The nanobody covered a largely hydrophobic surface of its target, an antitoxin Xre/MbcA/ParS toxin-binding domain-containing protein from Pseudoalteromonas. The patch took in helical segments, adjoining loops and the C-terminal tail. All complexes described here were computer models, and the binding outcomes were predictions drawn from them.

Target sequence: MDKHTNNILQQDPRKAARIALKVFLNIMDAWGVNLEQRQVFLSSPDRNEFEQWQQGNVESMNRDVIIRISYIIGIYKGLGLIFNDRSMADEWVNKPNKEFNDQSALEFMLGGDIEQLKQVREFVDGPFNFS

Starting nanobody: EVQLVESGGGLVRAGGSLRLSCAASLRPSPDYAYAMGWFRQDPGKEREFVAAIYSPSGSTSYPDSVKGRFTISKDNARNAVYLQMNNLKPEDTAVYYCAVKILYLYQGTRKQYWGQGTQVTVSS

The two are predicted to dock like this:
């Protein structure tokens, strides 16, 4: 099989997954999220797949993982719009917060349910829902 | 506790322009984010969103009905916003309200404050 033709047929989904994963891993570093916690955010992929993803090697991502990464990227970007200082934006996820029952947003999201990611995403959008 | 002082309304002919102003007694703080903006209301109807500007990003938002004709801007030193309204139409006639929406980032509390409103009348 022609490697260029095979790469073309698969490269846009694979390239998109690699880009999203790279952004996610940078956010994990910025928020101080350890490897076990990252596995929770990624919906607990099998051990070999998770290790490959940590090295930037990704074949594909299922829809659930793509959506989870999208929420986390959206939260990161939204915090950048709220705060002028990136370090304060990154710090926010680690400070106790009454919205999340005195957990940090990070602790709340580590509950493992995609709905918890969505709730933090919606909270961060709060100033921008002006209606 | 947040006071909003509006000005700049009046009577103008269709095709004309007006500039609305709103000054807010806000003290910037890392504990909250906020947006300032404008709504308008015809008698007997619900308030219609007109424009918003978000702090600190400076991002703006408009509905299609005013996009390209209205521009919101902000003076950070005075904590004031302005609505430049160009090419006014009779259907823009309404009471225009300044508003502030505040989100307290660690407490989850949301507060919204309204000005008293200023009349804009566009004659055909």
């Amino acid at each position: 099989m022609d490697k260029h033709t095979n790469n073309i047929l698969q490269q846009d989904p694979r390239k998109a997954a690699r880009i999203a994963l790279k952004v996610f891993l940078n956010i994990m570093d910025a928020w101080g999220v350890n490897l076990e916690q990252r596995q929770v955010f990624l919906s607990s992929p099998d051990r070999n797949e998770f290790e490959q993803w940590q090295q930037g090697n990704v074949e594909s991502m299922n829809r659930d993982v793509i959506i989870r990464i999208s929420y986390i990227i959206g939260i990161y970007k939204g915090l950048g719009l709220i705060f002028n200082d990136r370090s304060m934006a990154d710090e926010w996820v680690n400070k106790p917060n009454k919205e999340f029952n005195d957990q940090s947003a990070l602790e709340f999201m580590l509950g493992g349910d995609i709905e918890q990611l969505k709730q933090v995403r919606e909270f961060v959008d709060g100033p921008f829902n002006f209606s | 506790e947040v006071q909003l002082v509006e000005s700049g309304g009046g009577l103008v002919r269709a095709g004309g322009s007006l500039r609305l102003s709103c000054a807010a007694s806000l003290r910037p703080s890392p504990d909250y984010a906020y947006a300032m903006g404008w709504f308008r209301q015809d008698p007997g109807k619900e308030r219609e969103f007109v424009a918003a500007i978000y702090s600190p990003s400076g991002s703006t938002s408009y509905p299609d009905s005013v996009k390209g004709r209205f521009t919101i801007s902000k003076d950070n030193a005075r904590n004031a916003v302005y609505l430049q309204m160009n090419n006014l139409k009779p259907e823009d006639t309404a009471v225009y309200y300044c508003a502030v929406k505040i989100l307290y980032l660690y407490q989850g509390t949301r507060k919204q404050y309204w000005g008293q409103g200023t009349q804009v009348t566009v004659s055909s």

Numbering runs sequentially along each chain, with no antibody scheme, and every mutation was in the binder. At the start, the target's Phe130 lay among binder residues Ala35, Phe39, Phe49, Ala52, Tyr54, Ala99 and Lys101. CDR2 covered the target's Leu81 to Asn84, while CDR3 reached its Phe123 and the stretch from Trp92 to Lys98.

The first step was p.Leu105Gln in CDR3. The leucine had packed against the target's Ile82 and Phe83, with its backbone hydrogen-bonded to Trp92 and Asn97. The variant scored far below the starting design and had no reliable pose. A polar amide was probably a poor substitute among those hydrophobic side chains.

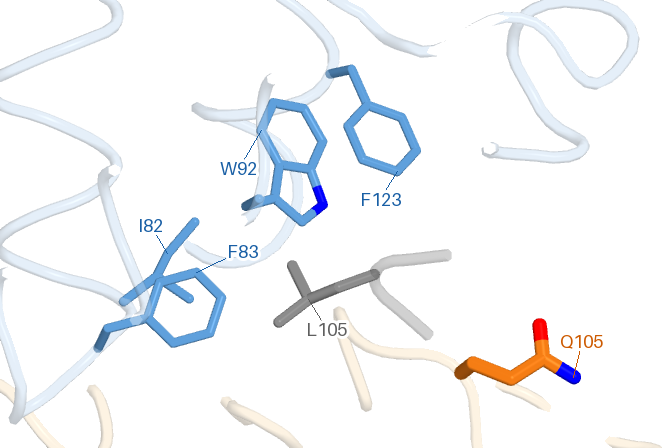
Binder mutation p.Leu105Gln overlaid on the earlier pose, with the old side chain gray, the new one orange and target residues Ile82, Phe83, Trp92 and Phe123 blue. Each close-up shows one of several predicted models, with close polar atoms joined by dashes; the text goes by what most predictions agree on, which may be fewer bonds.

The next step combined p.Ala35Val, p.Tyr54Leu, p.Pro56Gly and p.Lys101Arg. Ala35, Tyr54 and Lys101 had all touched the target's Phe130. Tyr54 also met Pro127 and hydrogen-bonded to the Phe128 backbone, Lys101 bonded to the Asn129 backbone, and Pro56 rested on Ile82, Phe83 and Asn84. Predicted affinity rose, making this the running best. Val35 now reached Pro127 as well as Phe130, Leu54 lay against Leu81 and Phe128, and Arg101 kept the lysine's contacts. Gly56 made little contact, but the binder's Ser57 gained a backbone-to-backbone hydrogen bond with Leu81. Fuller packing or a more pliable CDR2 may have helped, though the contributions could not be separated.

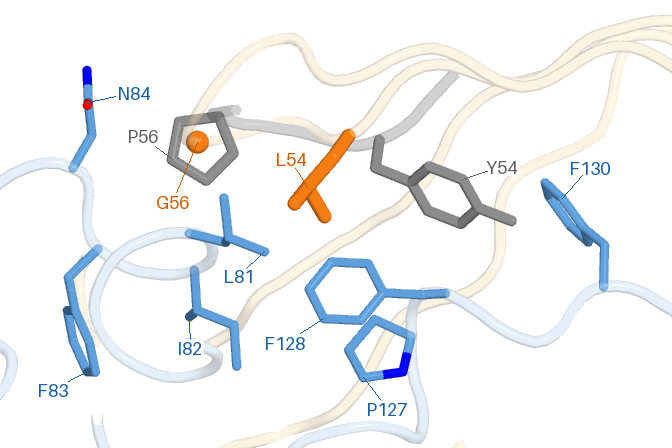
Mutations p.Tyr54Leu and p.Pro56Gly, with target residues Leu81 to Asn84, Pro127, Phe128 and Phe130.

Then came p.Val35Leu, p.Arg101Gly and p.Tyr106Gly. Val35 and Arg101 had flanked the target's Phe130, while Tyr106 lay on Trp92 and Lys95 and paired its backbone with that of Lys98. The modelled interaction got much weaker than in the running best, and no dependable pose emerged. The glycines removed large contacting side chains and probably loosened CDR3.

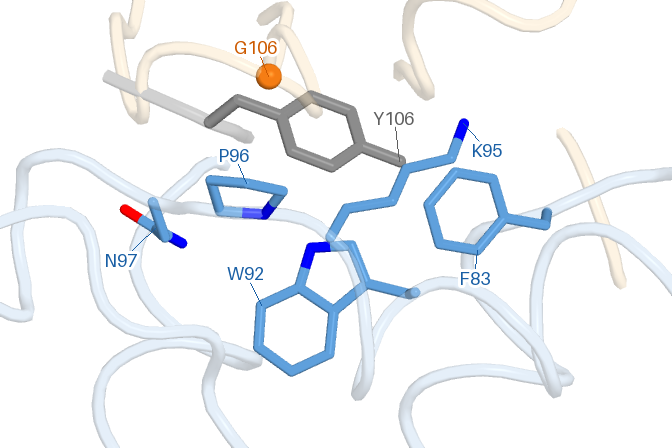
Mutation p.Tyr106Gly, with target residues Phe83, Trp92 and Lys95 to Asn97.

Mutations p.Ser57Thr, p.Gln107Arg and p.Gly108Arg followed. Ser57 had contacted the target's Leu81, Gln107 had leaned on Lys98, and Gly108 had only grazed Glu99 and Phe123. The set was predicted to be deleterious. Thr57 still bonded to the Leu81 backbone, though no longer through its own backbone, and Arg107 lost the packing on Lys98. Arg108 formed a salt bridge and a backbone hydrogen bond with Glu99, and the binder's Phe39 and Tyr106 gained contacts. These additions evidently did not offset the costs, which may have included placing Arg107 near a lysine.

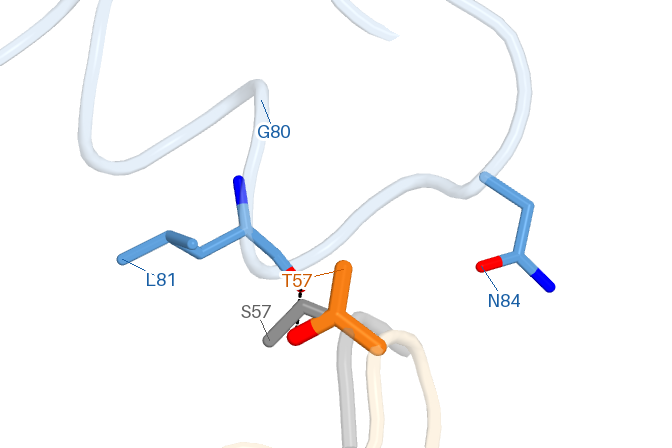
Mutation p.Ser57Thr, with target residues Gly80, Leu81 and Asn84.

Another step brought together p.Met36Tyr, p.Leu105Asn and p.Gly108Trp. Met36 had skimmed the target's Phe130 and Gly108 its Glu99 and Phe123, whereas Leu105 sat against Ile82 and Phe83. Predicted affinity fell sharply, and the complex could not be placed with confidence. A polar residue at 105 was again a suspect, although either new aromatic ring might have contributed.

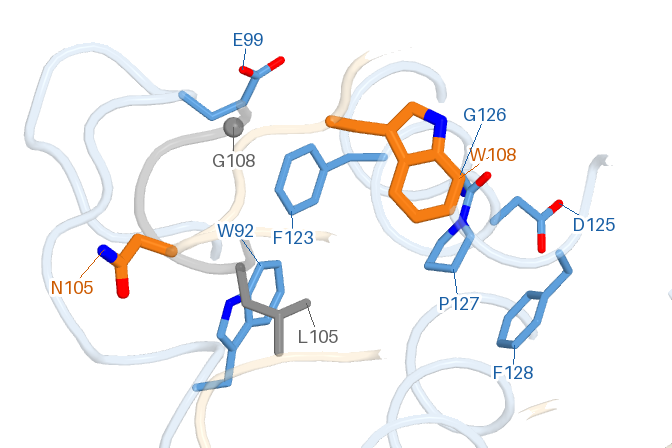
Mutations p.Gly108Trp and p.Leu105Asn overlaid on the earlier pose, with target residues including Trp92, Glu99 and Phe123.

Next were p.Ala52Ile, p.Tyr104Trp and p.Leu105Val. Ala52 had touched the target's Phe130, Tyr104 had brushed Phe123, and Leu105 had met Ile82 and Phe83. This design scored far below the running best and lacked a trustworthy pose. Isoleucine may have crowded Phe130, or the shorter, beta-branched valine may have fitted poorly where leucine had been.

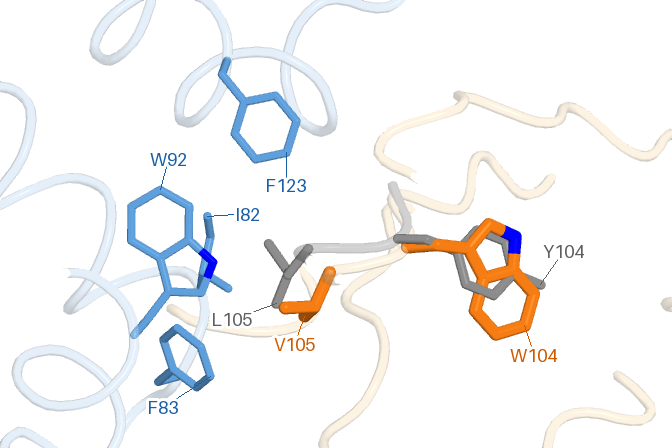
Mutations p.Leu105Val and p.Tyr104Trp overlaid on the earlier pose, with target residues Ile82, Phe83, Trp92 and Phe123.

The following step joined p.Val35Leu, p.Tyr106Asp and p.Gly108Tyr. Val35 had contacted the target's Pro127 and Phe130, Tyr106 its Trp92 and Lys95, and Gly108, faintly, Glu99 and Phe123. The combination was predicted to be strongly deleterious, with no credible pose. Aspartate could in principle pair with Lys95 but offers little surface to a tryptophan, and the other substitutions added bulk that may not have fitted.

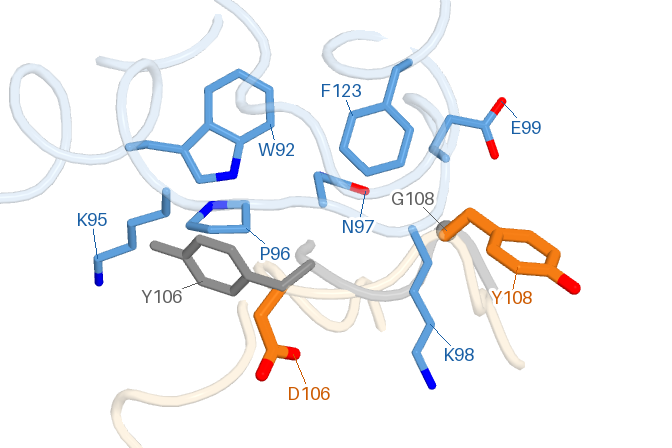
Mutations p.Tyr106Asp and p.Gly108Tyr, with target residues Trp92, Lys95 to Glu99 and Phe123.

Mutation p.Gln107Ser was tried alone, at a CDR3 residue that had rested against the target's Lys98. The modelled interaction got stronger, and the variant became the running best. Serine kept that contact, so the contacts did not explain the gain. A short polar side chain may simply have been easier to accommodate beside the target's loop.

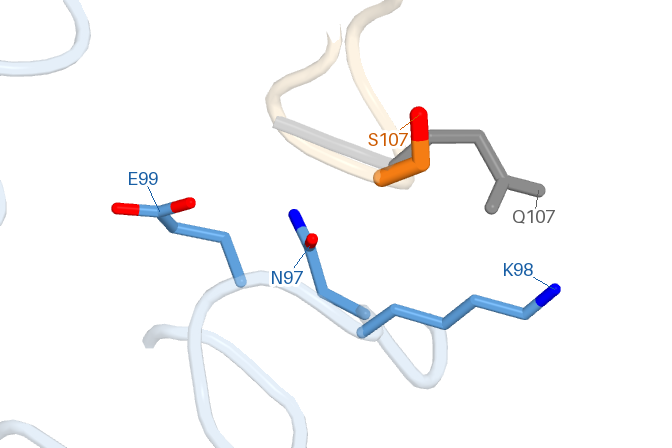
Mutation p.Gln107Ser, with target residues Asn97, Lys98 and Glu99.

On this background came p.Leu54Tyr, p.Tyr106Phe and p.Arg110Tyr. Leu54 had packed against the target's Leu81 and Phe128, Tyr106 against Trp92 and Lys95, and Arg110 had lightly touched Phe123 and Gly126. Predicted affinity fell a long way. Tyr54 and Phe106 preserved their predecessors' contacts, and Tyr110 reached Pro127. Elsewhere, the binder's Pro30 lost Met88, Leu105 lost Ile82 and Ser107 lost Lys98. That suggested a shift in how the binder sat, which could not be traced to one mutation.

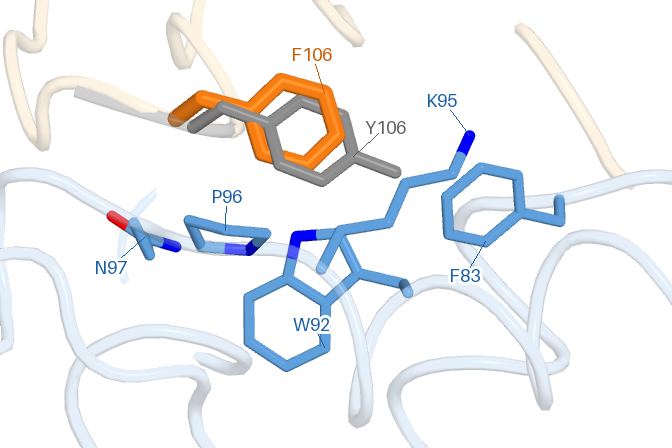
Mutation p.Tyr106Phe, with target residues Phe83, Trp92 and Lys95 to Asn97.

The run moved on to p.Leu54Arg, p.Arg101Lys and p.Ser107Arg. Leu54 had met the target's Leu81 and Phe128, Arg101 its Asn129 and Phe130, and Ser107 its Lys98. The result scored far below the running best. Arg54 kept the packing, but Lys101 lacked the hydrogen bond to Asn129, Arg107 only skirted its neighbours, and the binder's Pro30 left Met88. Positive charge beside hydrophobic Leu81, or near Lys98, may have added to those losses.

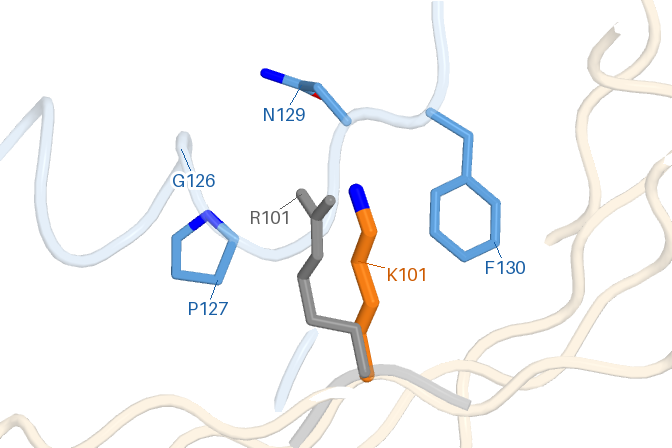
Mutation p.Arg101Lys, with target residues Gly126, Pro127, Asn129 and Phe130.

A single mutation, p.Tyr106Gln, replaced the ring that had lain on the target's Trp92 and Lys95. The modelled interaction got much weaker. Gln106 retained the backbone bond with Lys98 but lost both packing contacts, and the binder's Pro30 came away from Met88. Backbone pairing apparently could not make up for the missing ring.

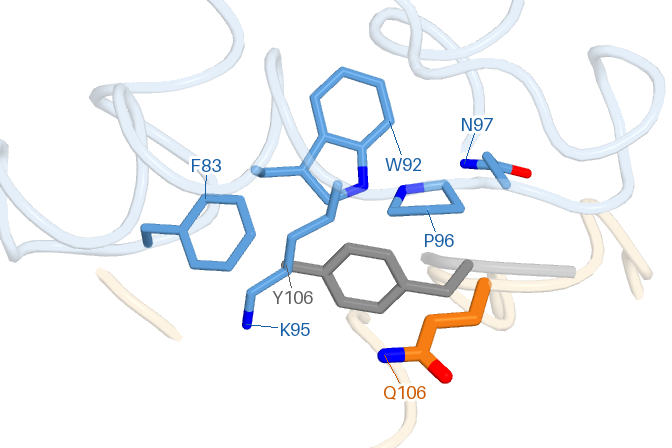
Mutation p.Tyr106Gln, with target residues Phe83, Trp92 and Lys95 to Asn97.

Next, p.Leu105Tyr changed the side chain seated against the target's Ile82 and Phe83. It was predicted to be severely deleterious, and the pose became uncertain. With glutamine also disfavored, the site seemed to need both leucine's nonpolar character and its shape.

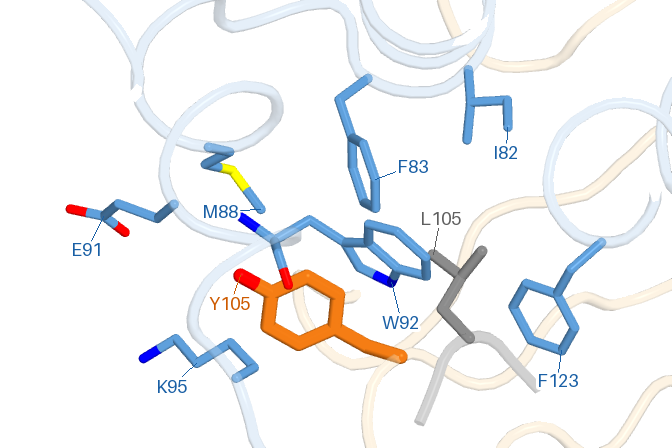
Mutation p.Leu105Tyr, with target residues including Ile82, Phe83, Met88 and Trp92.

The neighbouring p.Tyr106Arg again replaced the binder's contact with the target's Trp92 and Lys95. Predicted affinity fell steeply. Arg106 kept the Lys98 backbone bond and still lay along Lys95, but lost Trp92 and brought its positive charge close to the lysine's. Lost aromatic packing, shared with the glutamine variant, was the likely cause, perhaps compounded by repulsion.

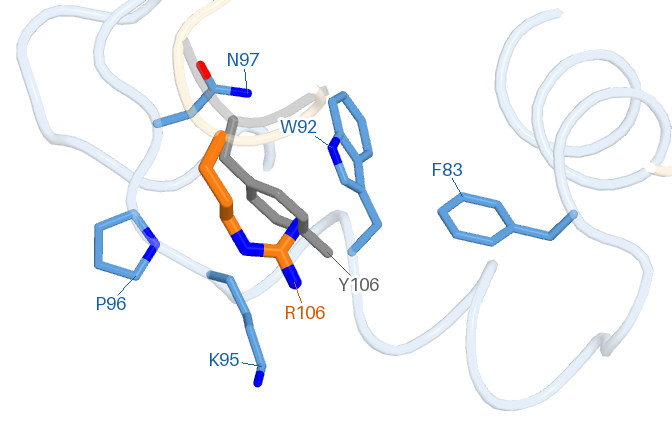
Mutation p.Tyr106Arg, with target residues Phe83, Trp92 and Lys95 to Asn97.

Mutation p.Gly108Leu added a side chain where glycine had scarcely reached the target's Glu99 and Phe123. It scored far below the running best, without a reliable pose. Glycine may have allowed a backbone conformation that CDR3 needed. Simple lack of room was a less complete explanation, since arginine had earlier been accommodated here by pairing with Glu99, albeit in a lower-scoring design.

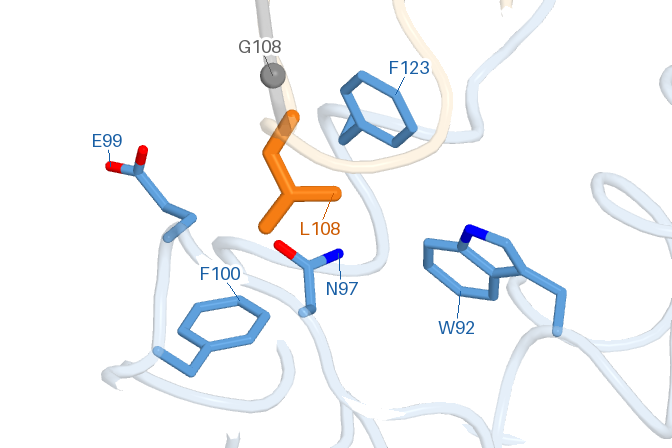
Mutation p.Gly108Leu, with target residues Trp92, Asn97, Glu99, Phe100 and Phe123.

The next step combined p.Val35Ala, p.Leu54Phe, p.Arg101Lys and p.Ser107Gln. Val35 and Arg101 had contacted the target's Phe130, Leu54 its Leu81 and Phe128, and Ser107 its Lys98. The modelled interaction got weaker. Ala35 and Lys101 kept their contacts, including the Asn129 hydrogen bond, and the binder's Ala33 gained Ile82. However, Phe54 lost Leu81, and Gln107 slipped off Lys98. Undoing the serine gain plausibly explained part of the decline.

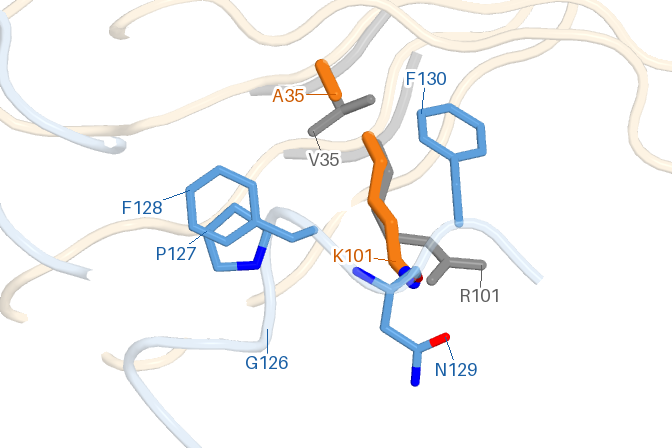
Mutations p.Arg101Lys and p.Val35Ala, with target residues Gly126 to Phe130.

Then p.Leu54Ile, p.Leu105Ile and p.Tyr106Gln were made together. Leu54 had touched the target's Leu81 and Phe128, Leu105 its Ile82 and Phe83, and Tyr106 its Trp92 and Lys95. Predicted affinity fell markedly, and no convincing pose was found. Gln106 had already been very costly alone, so little could be concluded about either isoleucine.

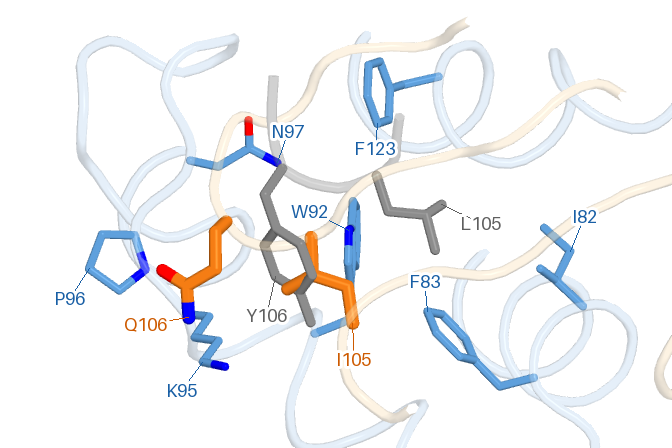
Mutations p.Leu105Ile and p.Tyr106Gln, with target residues including Ile82, Phe83, Trp92 and Lys95.

A further set comprised p.Val35Met, p.Gly56Tyr, p.Arg101Pro and p.Gly108Ala. Val35 and Arg101 had bordered the target's Phe130, Arg101 also bonding to Asn129, while the glycines had only glancing contacts, near Ile82 and Glu99 respectively. The set was predicted to be highly deleterious and left the pose unresolved. Proline could not supply arginine's hydrogen bond, and it may have distorted CDR3, as might the loss of Gly108.

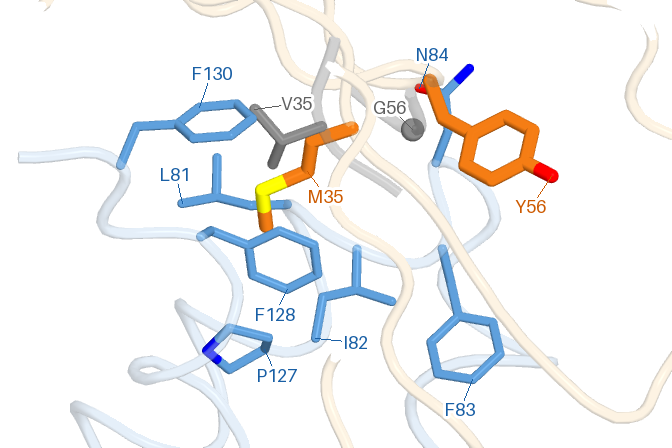
Mutations p.Gly56Tyr and p.Val35Met overlaid on the earlier pose, with target residues Leu81 to Asn84, Pro127, Phe128 and Phe130.

Mutations p.Leu54Tyr, p.Ser55Leu and p.Tyr104His came next. Leu54 had packed against the target's Leu81 and Phe128, Ser55 had no persistent contact, and Tyr104 had just brushed Phe123. This design scored above the running best and replaced it. Tyr54 kept the leucine's partners and added Ile82, which the binder's Ala33 also picked up. Leu55 remained without steady contact, and His104 was as peripheral as the tyrosine. Broader coverage of Ile82 may have helped, but Tyr54 had also appeared in a much poorer combination and could not be credited alone.

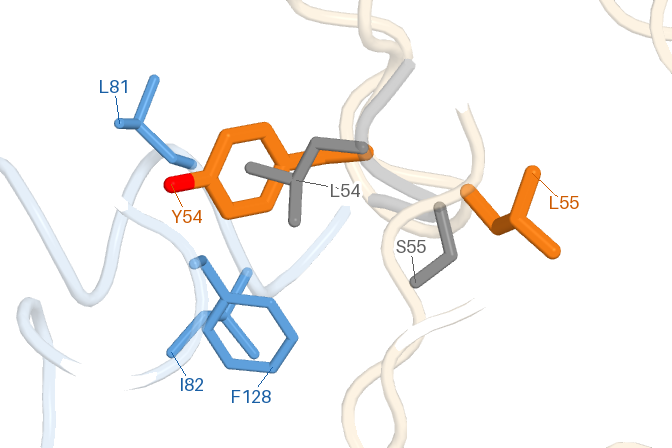
Mutations p.Leu54Tyr and p.Ser55Leu, with target residues Leu81, Ile82 and Phe128.

That design was the best of the run, scoring far above the start with a confidently modelled interface. It carried p.Ala35Val, p.Ser55Leu, p.Pro56Gly, p.Lys101Arg, p.Tyr104His and p.Gln107Ser, with position 54 back at tyrosine.

Final nanobody: EVQLVESGGGLVRAGGSLRLSCAASLRPSPDYAYVMGWFRQDPGKEREFVAAIYLGSGSTSYPDSVKGRFTISKDNARNAVYLQMNNLKPEDTAVYYCAVRILHLYSGTRKQYWGQGTQVTVSS

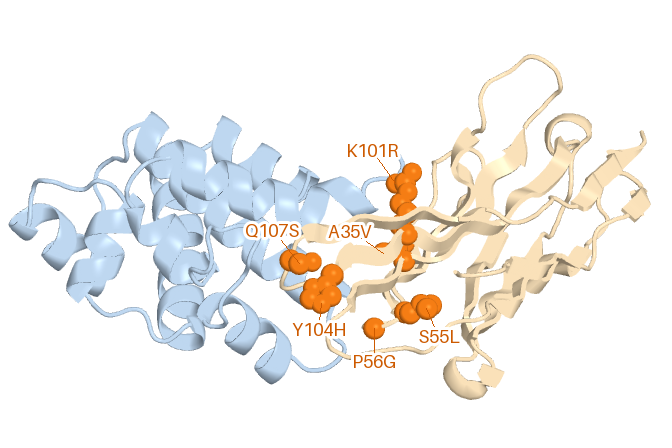
The final complex, with the target pale blue, the binder pale orange and side chains that differ from the start as orange spheres.

For this target, the predictions favored a precise fit in CDR3: leucine at 105 against the target's Ile82 and Phe83, tyrosine at 106 over Trp92 and Lys95, a small serine at 107 beside Lys98, and glycine at 108. The backbone of binder residues 105 and 106 supplied hydrogen bonds to Trp92, Asn97 and Lys98.

They also favored a hydrophobic cradle for the target's Phe130, built from the binder's Val35, Phe39, Phe49 and Ala52, with Arg101 alongside bonding to the Pro127 and Asn129 backbones. The binder's Leu103 covered Phe123 and Phe128. In CDR2, tyrosine or leucine at 54 spanned the target's Leu81 and Phe128, and Ser57 bonded to the Leu81 backbone. Support for the individual choices at 35, 54, 55, 56, 101 and 104 was less direct, since they changed only in groups.

The predictions argued against polar or aromatic replacements for Leu105, loss of the ring at 106, and bulk at 108. More tentatively, they disfavored arginine at 107 and side chains larger than valine at 35.